# Designing a minibinder against a Roadblock/LAMTOR2 domain

The target is a Roadblock/LAMTOR2 domain-containing protein from Patescibacteria bacterium.

Target sequence: MNQEAKEKKEKFQKIILSIITELIEPKKICVIVLANGRYVGIKTTEKDEEKLLKDGLFNNIKKTIVDISNKIYGKGTVTINLRGTF

Starting binder and first baseline: DVEDMLFLQEFLIGDAEKRGPRFRPAAERAMRELRELFRENPNPTEDQLDEIFDEYFAKVDEIEAQ

Folding the sequences together gives this model.
Amino acid sequence: MNQEAKEKKEKFQKIILSIITELIEPKKICVIVLANGRYVGIKTTEKDEEKLLKDGLFNNIKKTIVDISNKIYGKGTVTINLRGTF
Amino acid sequence: DVEDMLFLQEFLIGDAEKRGPRFRPAAERAMRELRELFRENPNPTEDQLDEIFDEYFAKVDEIEAQ
């Protein structure tokens, strides 16, 4: 992975983490970004995952993540998963 | 861990299905490599995971160029 790709990945990860932290203040969270922004995996606790799924919050977060991915990587598909819990 | 591997495998299957059946062998190869990686190391690095995904997408690009 070249330096430009590394910087894009770290920038995207930090933005996603900041958004989720501001909205639910999770006790524990891990965000990974793979495939030049085409995959985003989010892992948190069971209670914090419930907060994310309440009232369509995660659907709104996904829309925001897609918008940011388009700004950083250009248009393309992004898969965003809750990939289990701590 | 196993749960992480299963989500990544689901991503590979879904991506190939969206692209069409001629991309399925590339996804299946990437899925086997992912299973072997997790078997050797239950907590692979992001770089190790990216190596598998970069190879998959390089193969996708190759097929699309045909």

Nothing here is measured: every structure and every effect on binding is a model's prediction.

## Candidate 1

Problem: Identify the impact of L8K on binding strength.

Solution: Predicted binding strength decreases. L8, in binder helix 1, rests against target Y39. Lysine leaves no reliable pose, probably because a charge suits this aromatic surface poorly. The baseline stays.

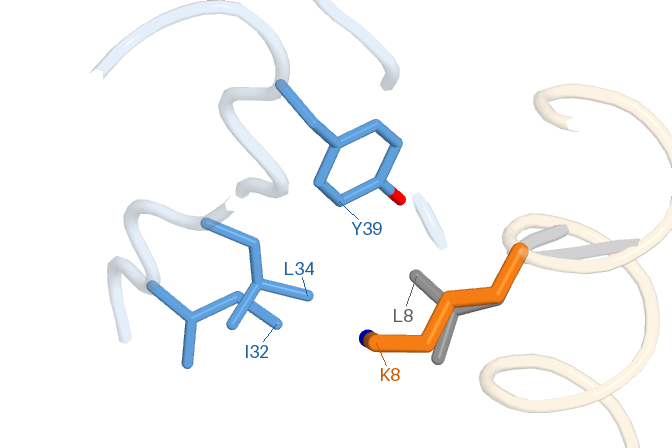
L8K overlaid on the baseline pose, with the old side chain gray, the new one orange and target I32, L34 and Y39 blue. Throughout, dashed lines are the polar contacts of just the one model drawn; the discussion ignores those that don't recur across predictions.

## Candidate 2

Problem: Predict the outcome of E46W on complex formation.

Solution: Complex formation is predicted to be disfavoured. E46, in binder helix 3, forms a salt bridge with target K9, hydrogen-bonds to Q13 and touches I32. With tryptophan the pose is uncertain, perhaps because the ring is too bulky here. It is dropped.

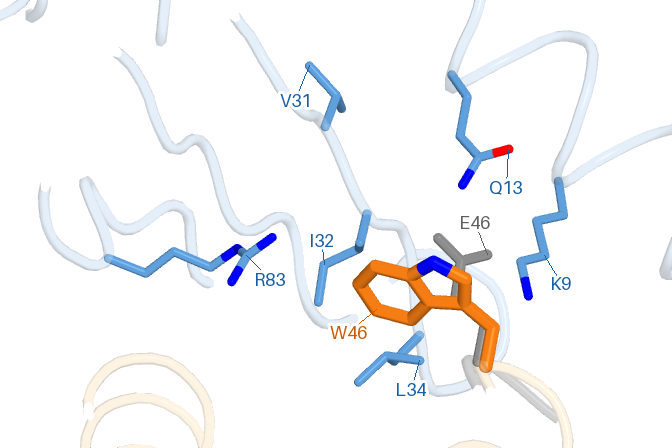
E46W overlaid on the baseline pose, near target K9, Q13 and I32.

## Candidate 3

Problem: Briefly: F11V and binding?

Solution: It is predicted to impair it. F11, in binder helix 1, spans target R38, Y39 and T79. Valine, probably too short to cover that patch, gives no dependable pose. F11 stays.

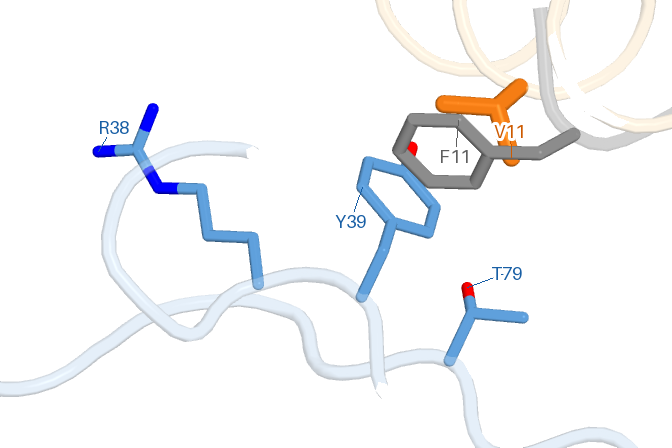
F11V beside target R38, Y39 and T79.

## Candidate 4

Problem: Identify the impact of E3Q on binding strength.

Solution: Predicted binding strength is about the same. E3, in binder helix 1, grazes target R83, G84 and T85, while glutamine grazes only G84, so the charge seems dispensable. Target R38 gains a salt bridge with binder D61 but loses its contact with binder F11. The baseline stays.

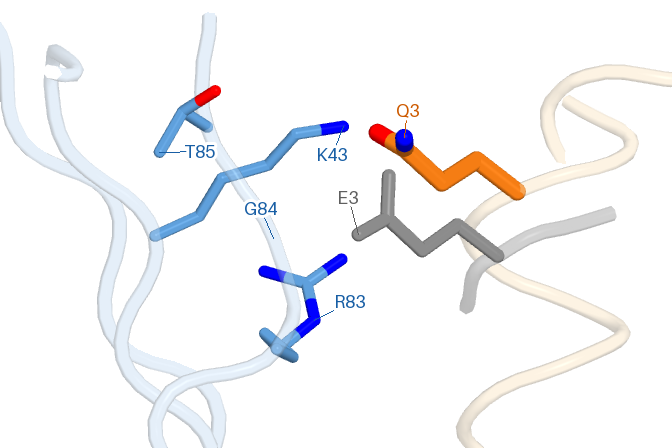
E3Q near target R83, G84 and T85.

## Candidate 5

Problem: Predict the outcome of F7H+L8M+F53W on complex formation.

Solution: It is predicted to be disfavoured. In the baseline, binder F7 meets target R83, L8 meets target Y39, and F53 in helix 3 covers target L34 and A35. The candidate cannot be placed reliably and is dropped. Tryptophan may crowd its site, but no substitution is isolated.

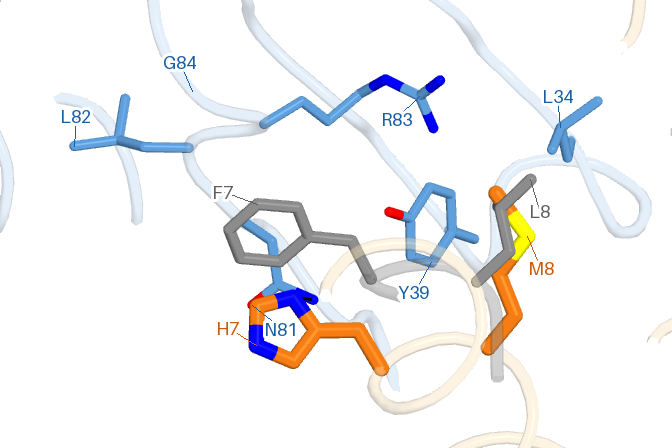
F7H+L8M near target L34, Y39 and R83.

## Candidate 6

Problem: Briefly: E3Q+F7Y+L8G and binding?

Solution: The set is expected to impair it and is discarded. No trustworthy pose emerges. E3Q alone is neutral, so suspicion falls on the others. Glycine removes the side chain that meets target Y39 and may also loosen helix 1.

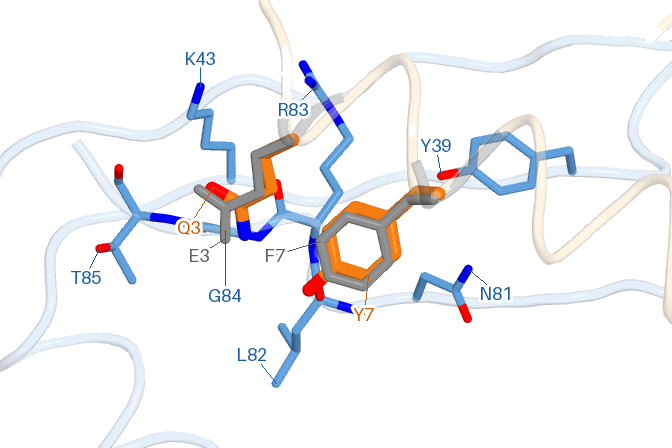
E3Q+F7Y overlaid on the baseline pose, near target N81, R83 and G84.

## Candidate 7

Problem: Identify the impact of F7E+F11N+F57A on binding strength.

Solution: Computed binding strength decreases. The binder gives up rings that lie against target R83 (F7), R38, Y39 and T79 (F11), and A35 and R38 (F57, in helix 3). Lost nonpolar surface plausibly explains the uncertain pose, though the blame cannot be divided. The baseline stays.

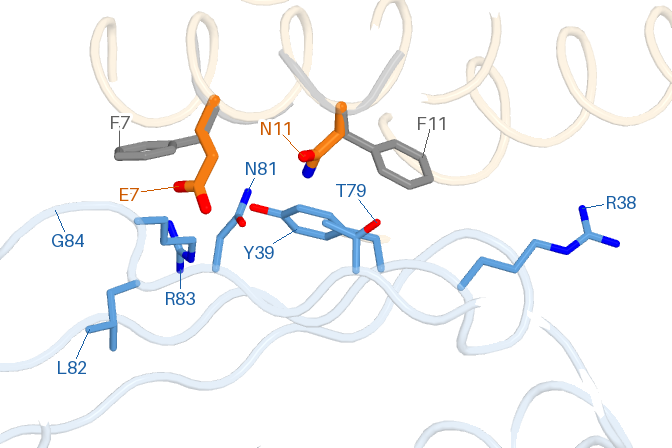
F7E+F11N overlaid on the baseline pose, near target R38, Y39 and R83.

## Candidate 8

Problem: Predict the outcome of E46Q+L49I+F57Y on complex formation.

Solution: It is predicted to be disfavoured. These helix 3 substitutions remove the charge facing target K9, reshape the side chain on target L34 and add a hydroxyl near target A35 and R38. Each looks mild, yet together they leave no reliable pose, and the culprit is unknown. None is kept.

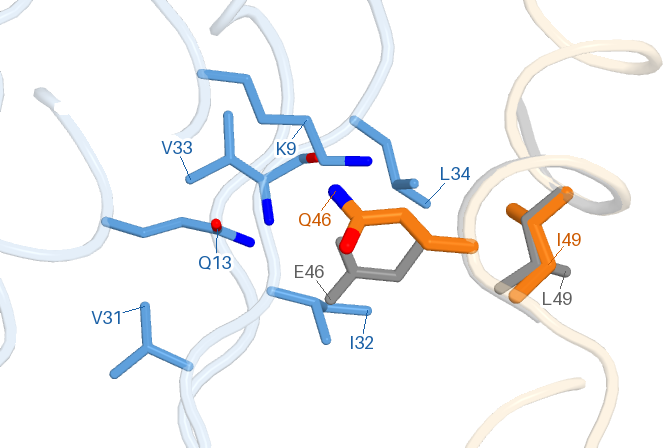
E46Q+L49I overlaid on the baseline pose, near target K9, Q13 and L34.

## Candidate 9

Problem: Briefly: F7M and binding?

Solution: Essentially no effect is predicted. Methionine keeps the contact with target R83 and adds L82, suggesting that this position needs no aromatic ring. The baseline retains F7.

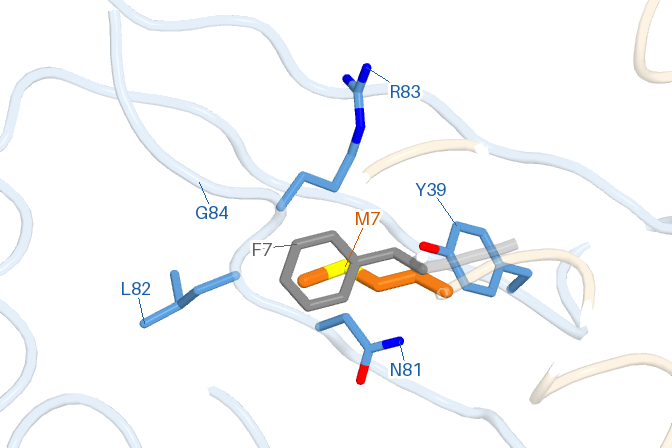
F7M beside target L82 and R83.

## Candidate 10

Problem: Identify the impact of D4Q+L8A+F53K on binding strength.

Solution: Predicted binding strength decreases. The set removes binder D4's salt bridges from helix 1 to target K43 and R83, shortens the side chain on target Y39 and puts a charge by nonpolar target L34 and A35. Any of these could explain the unresolved pose. The baseline stays.

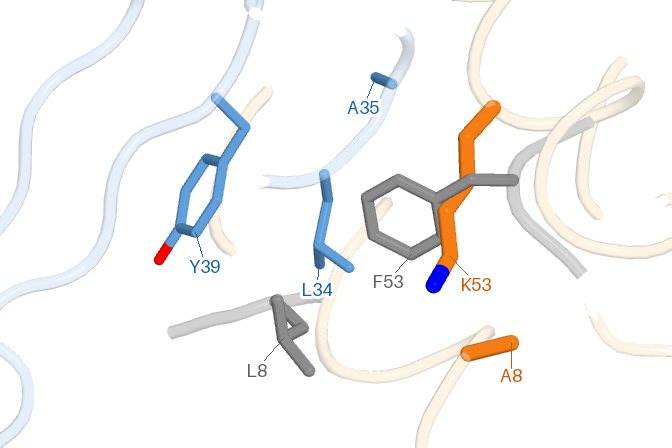
L8A+F53K near target L34, A35 and Y39.

## Candidate 11

Problem: Predict the outcome of F11L on complex formation.

Solution: It is predicted to be disfavoured. Leucine, like valine, yields no dependable pose. Hydrophobicity alone seems insufficient: target R38, Y39 and T79 probably prefer a broad, flat ring. F11 stays.

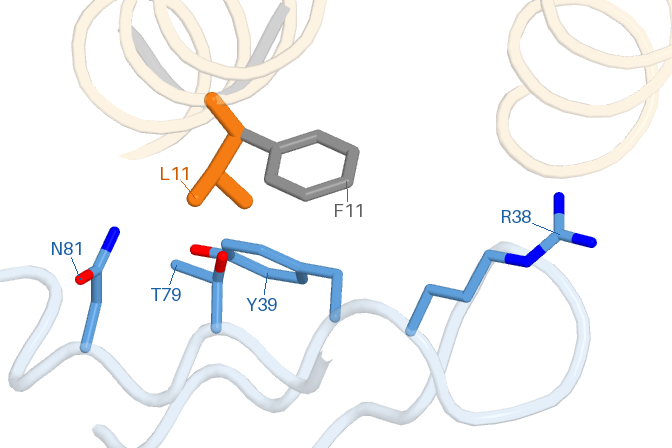
F11L overlaid on the baseline pose, near target R38, Y39 and T79.

## Candidate 12

Problem: Briefly: E3M and binding?

Solution: It is predicted to improve it, and this becomes the baseline. Glutamate only skims the target, whereas methionine settles against target I32 in a shifted pose. Binder F7 gains target G41 and N81, and binder E10 replaces D4 in pairing with target R83. Binder F11 and F53 lose target R38 and A35, respectively. Since E3Q is neutral, the gain likely reflects nonpolar character more than charge removal.

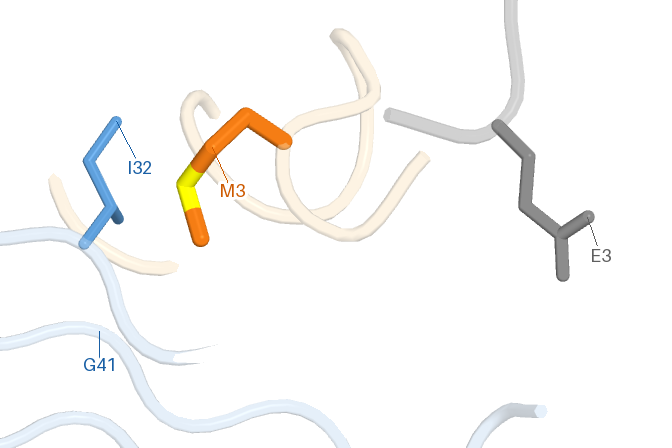
E3M near target I32 and G41, with the old binder overlaid on the new pose.

## Candidate 13

Problem: Identify the impact of E46R on binding strength.

Solution: Modelled binding strength decreases. In this baseline, binder E46 lies against target I32. Arginine leaves the pose uncertain, perhaps because it is bulky, like tryptophan, and may repel target K9. It is dropped.

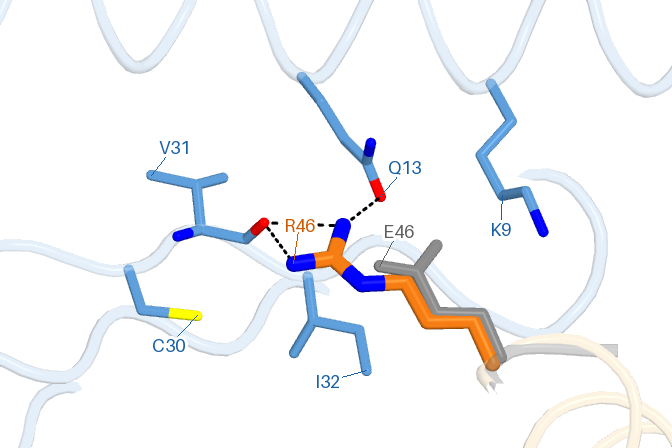
E46R near target K9, Q13 and I32.

## Candidate 14

Problem: Predict the outcome of D50Q on complex formation.

Solution: It is predicted to be strongly disfavoured. D50, in binder helix 3, forms a salt bridge with target K9, touches L34 and hydrogen-bonds to the A35 backbone. Glutamine gives no reliable pose. Being neutral and longer, it cannot form the bridge and probably misplaces the hydrogen bond. D50 stays.

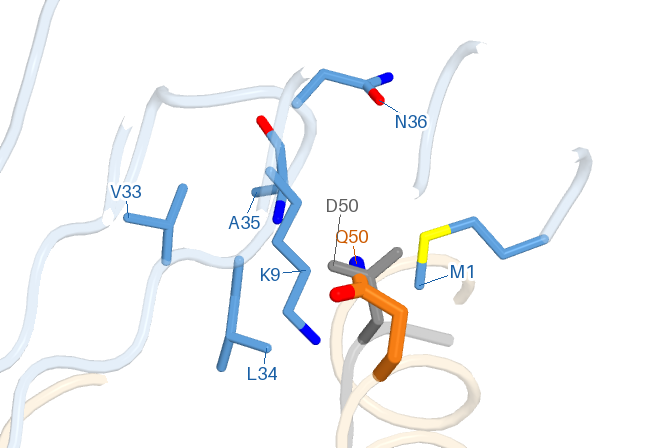
D50Q beside target K9, L34 and A35.

## Candidate 15

Problem: Briefly: E46S+D47T+F53L and binding?

Solution: The set is predicted to improve it greatly, and all three helix 3 substitutions enter the baseline. Binder S46 keeps target I32 and adds a hydrogen bond to K9. Position 47 remains marginal, brushing target K9 instead of M1. Binder L53 covers target L34 and A35, where F53 covers L34 and Y39.

The pose shifts too. Binder D1 pairs with target K43, while D4 moves from K43 to target R83, replacing binder E10. Binder F7 trades target G41 for L82. Smaller side chains may let helix 3 seat better, but no single substitution can be credited.

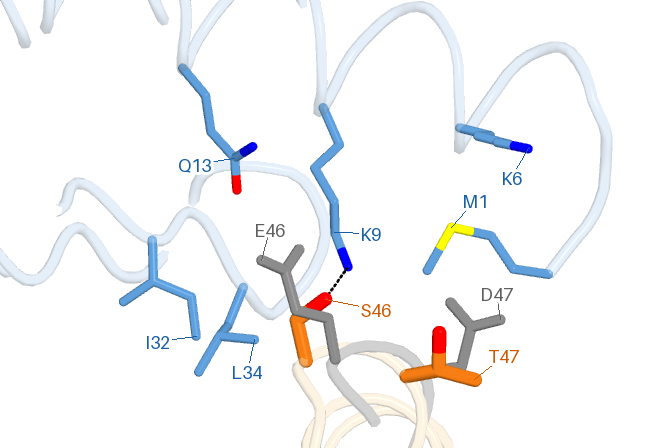
E46S+D47T near target M1, K9 and I32.

## Candidate 16

Problem: Identify the impact of L8S+S46M+F57M on binding strength.

Solution: Predicted binding strength decreases sharply, and no convincing pose remains. The binder loses its leucine on target L34 and Y39, its hydroxyl bonded to target K9 and its ring on target A35 and R38. Each loss may contribute. The baseline stays.

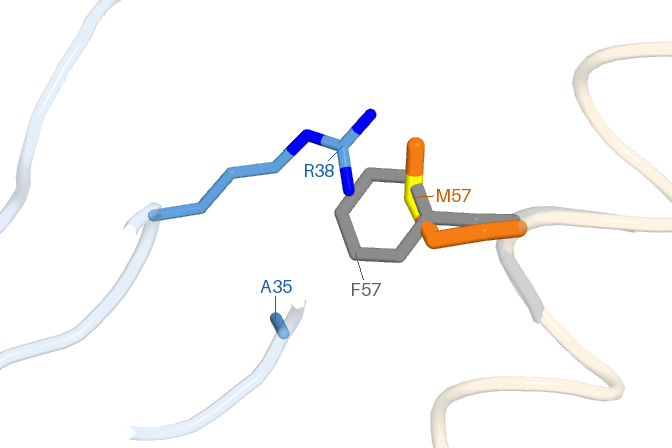
F57M overlaid on the baseline pose, near target A35 and R38.

## Candidate 17

Problem: Predict the outcome of F7L on complex formation.

Solution: It is predicted to be favoured, and F7L is kept. Leucine holds target N81 and R83 but releases L82, while binder M3 gains contact with target R83. A compact, branched side chain may fit better than phenylalanine or methionine, though the contacts alone do not explain the gain.

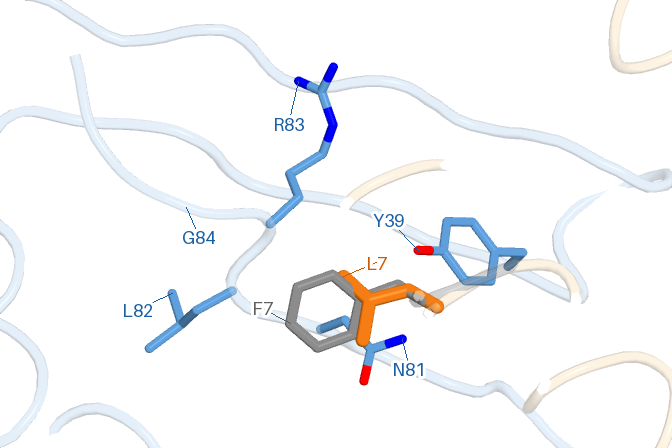
F7L beside target N81, L82 and R83.

## What this target wants from a binder

The best design carries E3M+F7L+E46S+D47T+F53L. It has a confidently modelled interface and is predicted to bind far better than the start.

Its sequence: DVMDMLLLQEFLIGDAEKRGPRFRPAAERAMRELRELFRENPNPTSTQLDEILDEYFAKVDEIEAQ

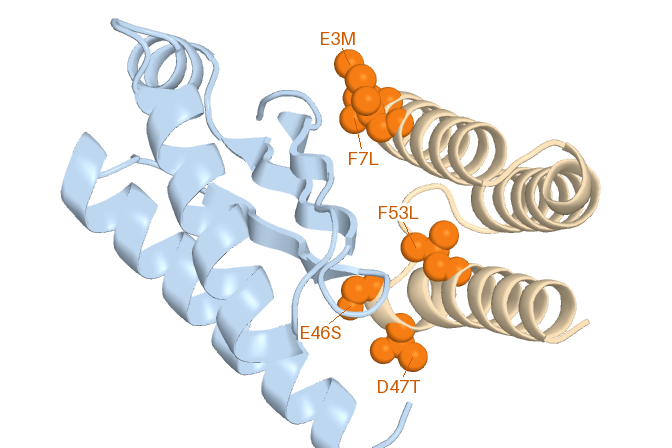
The whole final complex, with the target pale blue, the binder pale orange and the substituted side chains as orange spheres.

The predictions favour a nonpolar core over target L34, A35 and Y39, supplied by binder L8, F11, L49, L53 and F57. Single substitutions support a ring at 11 and leucine over lysine at 8, while the other core positions are tested only in combination. Near target R83, they favour methionine at binder position 3 and leucine at 7.

Around the core, acids meet the target's positive charges: binder D50 with target K9 above all, then D1 with target K43 and D4 with target R83. A small hydrogen-bonding residue appears to suit position 46, although serine is never tested alone.

The predictions argue against lysine at binder position 8, smaller aliphatic residues at 11, tryptophan or arginine at 46, and trading the aspartate at 50 for glutamine.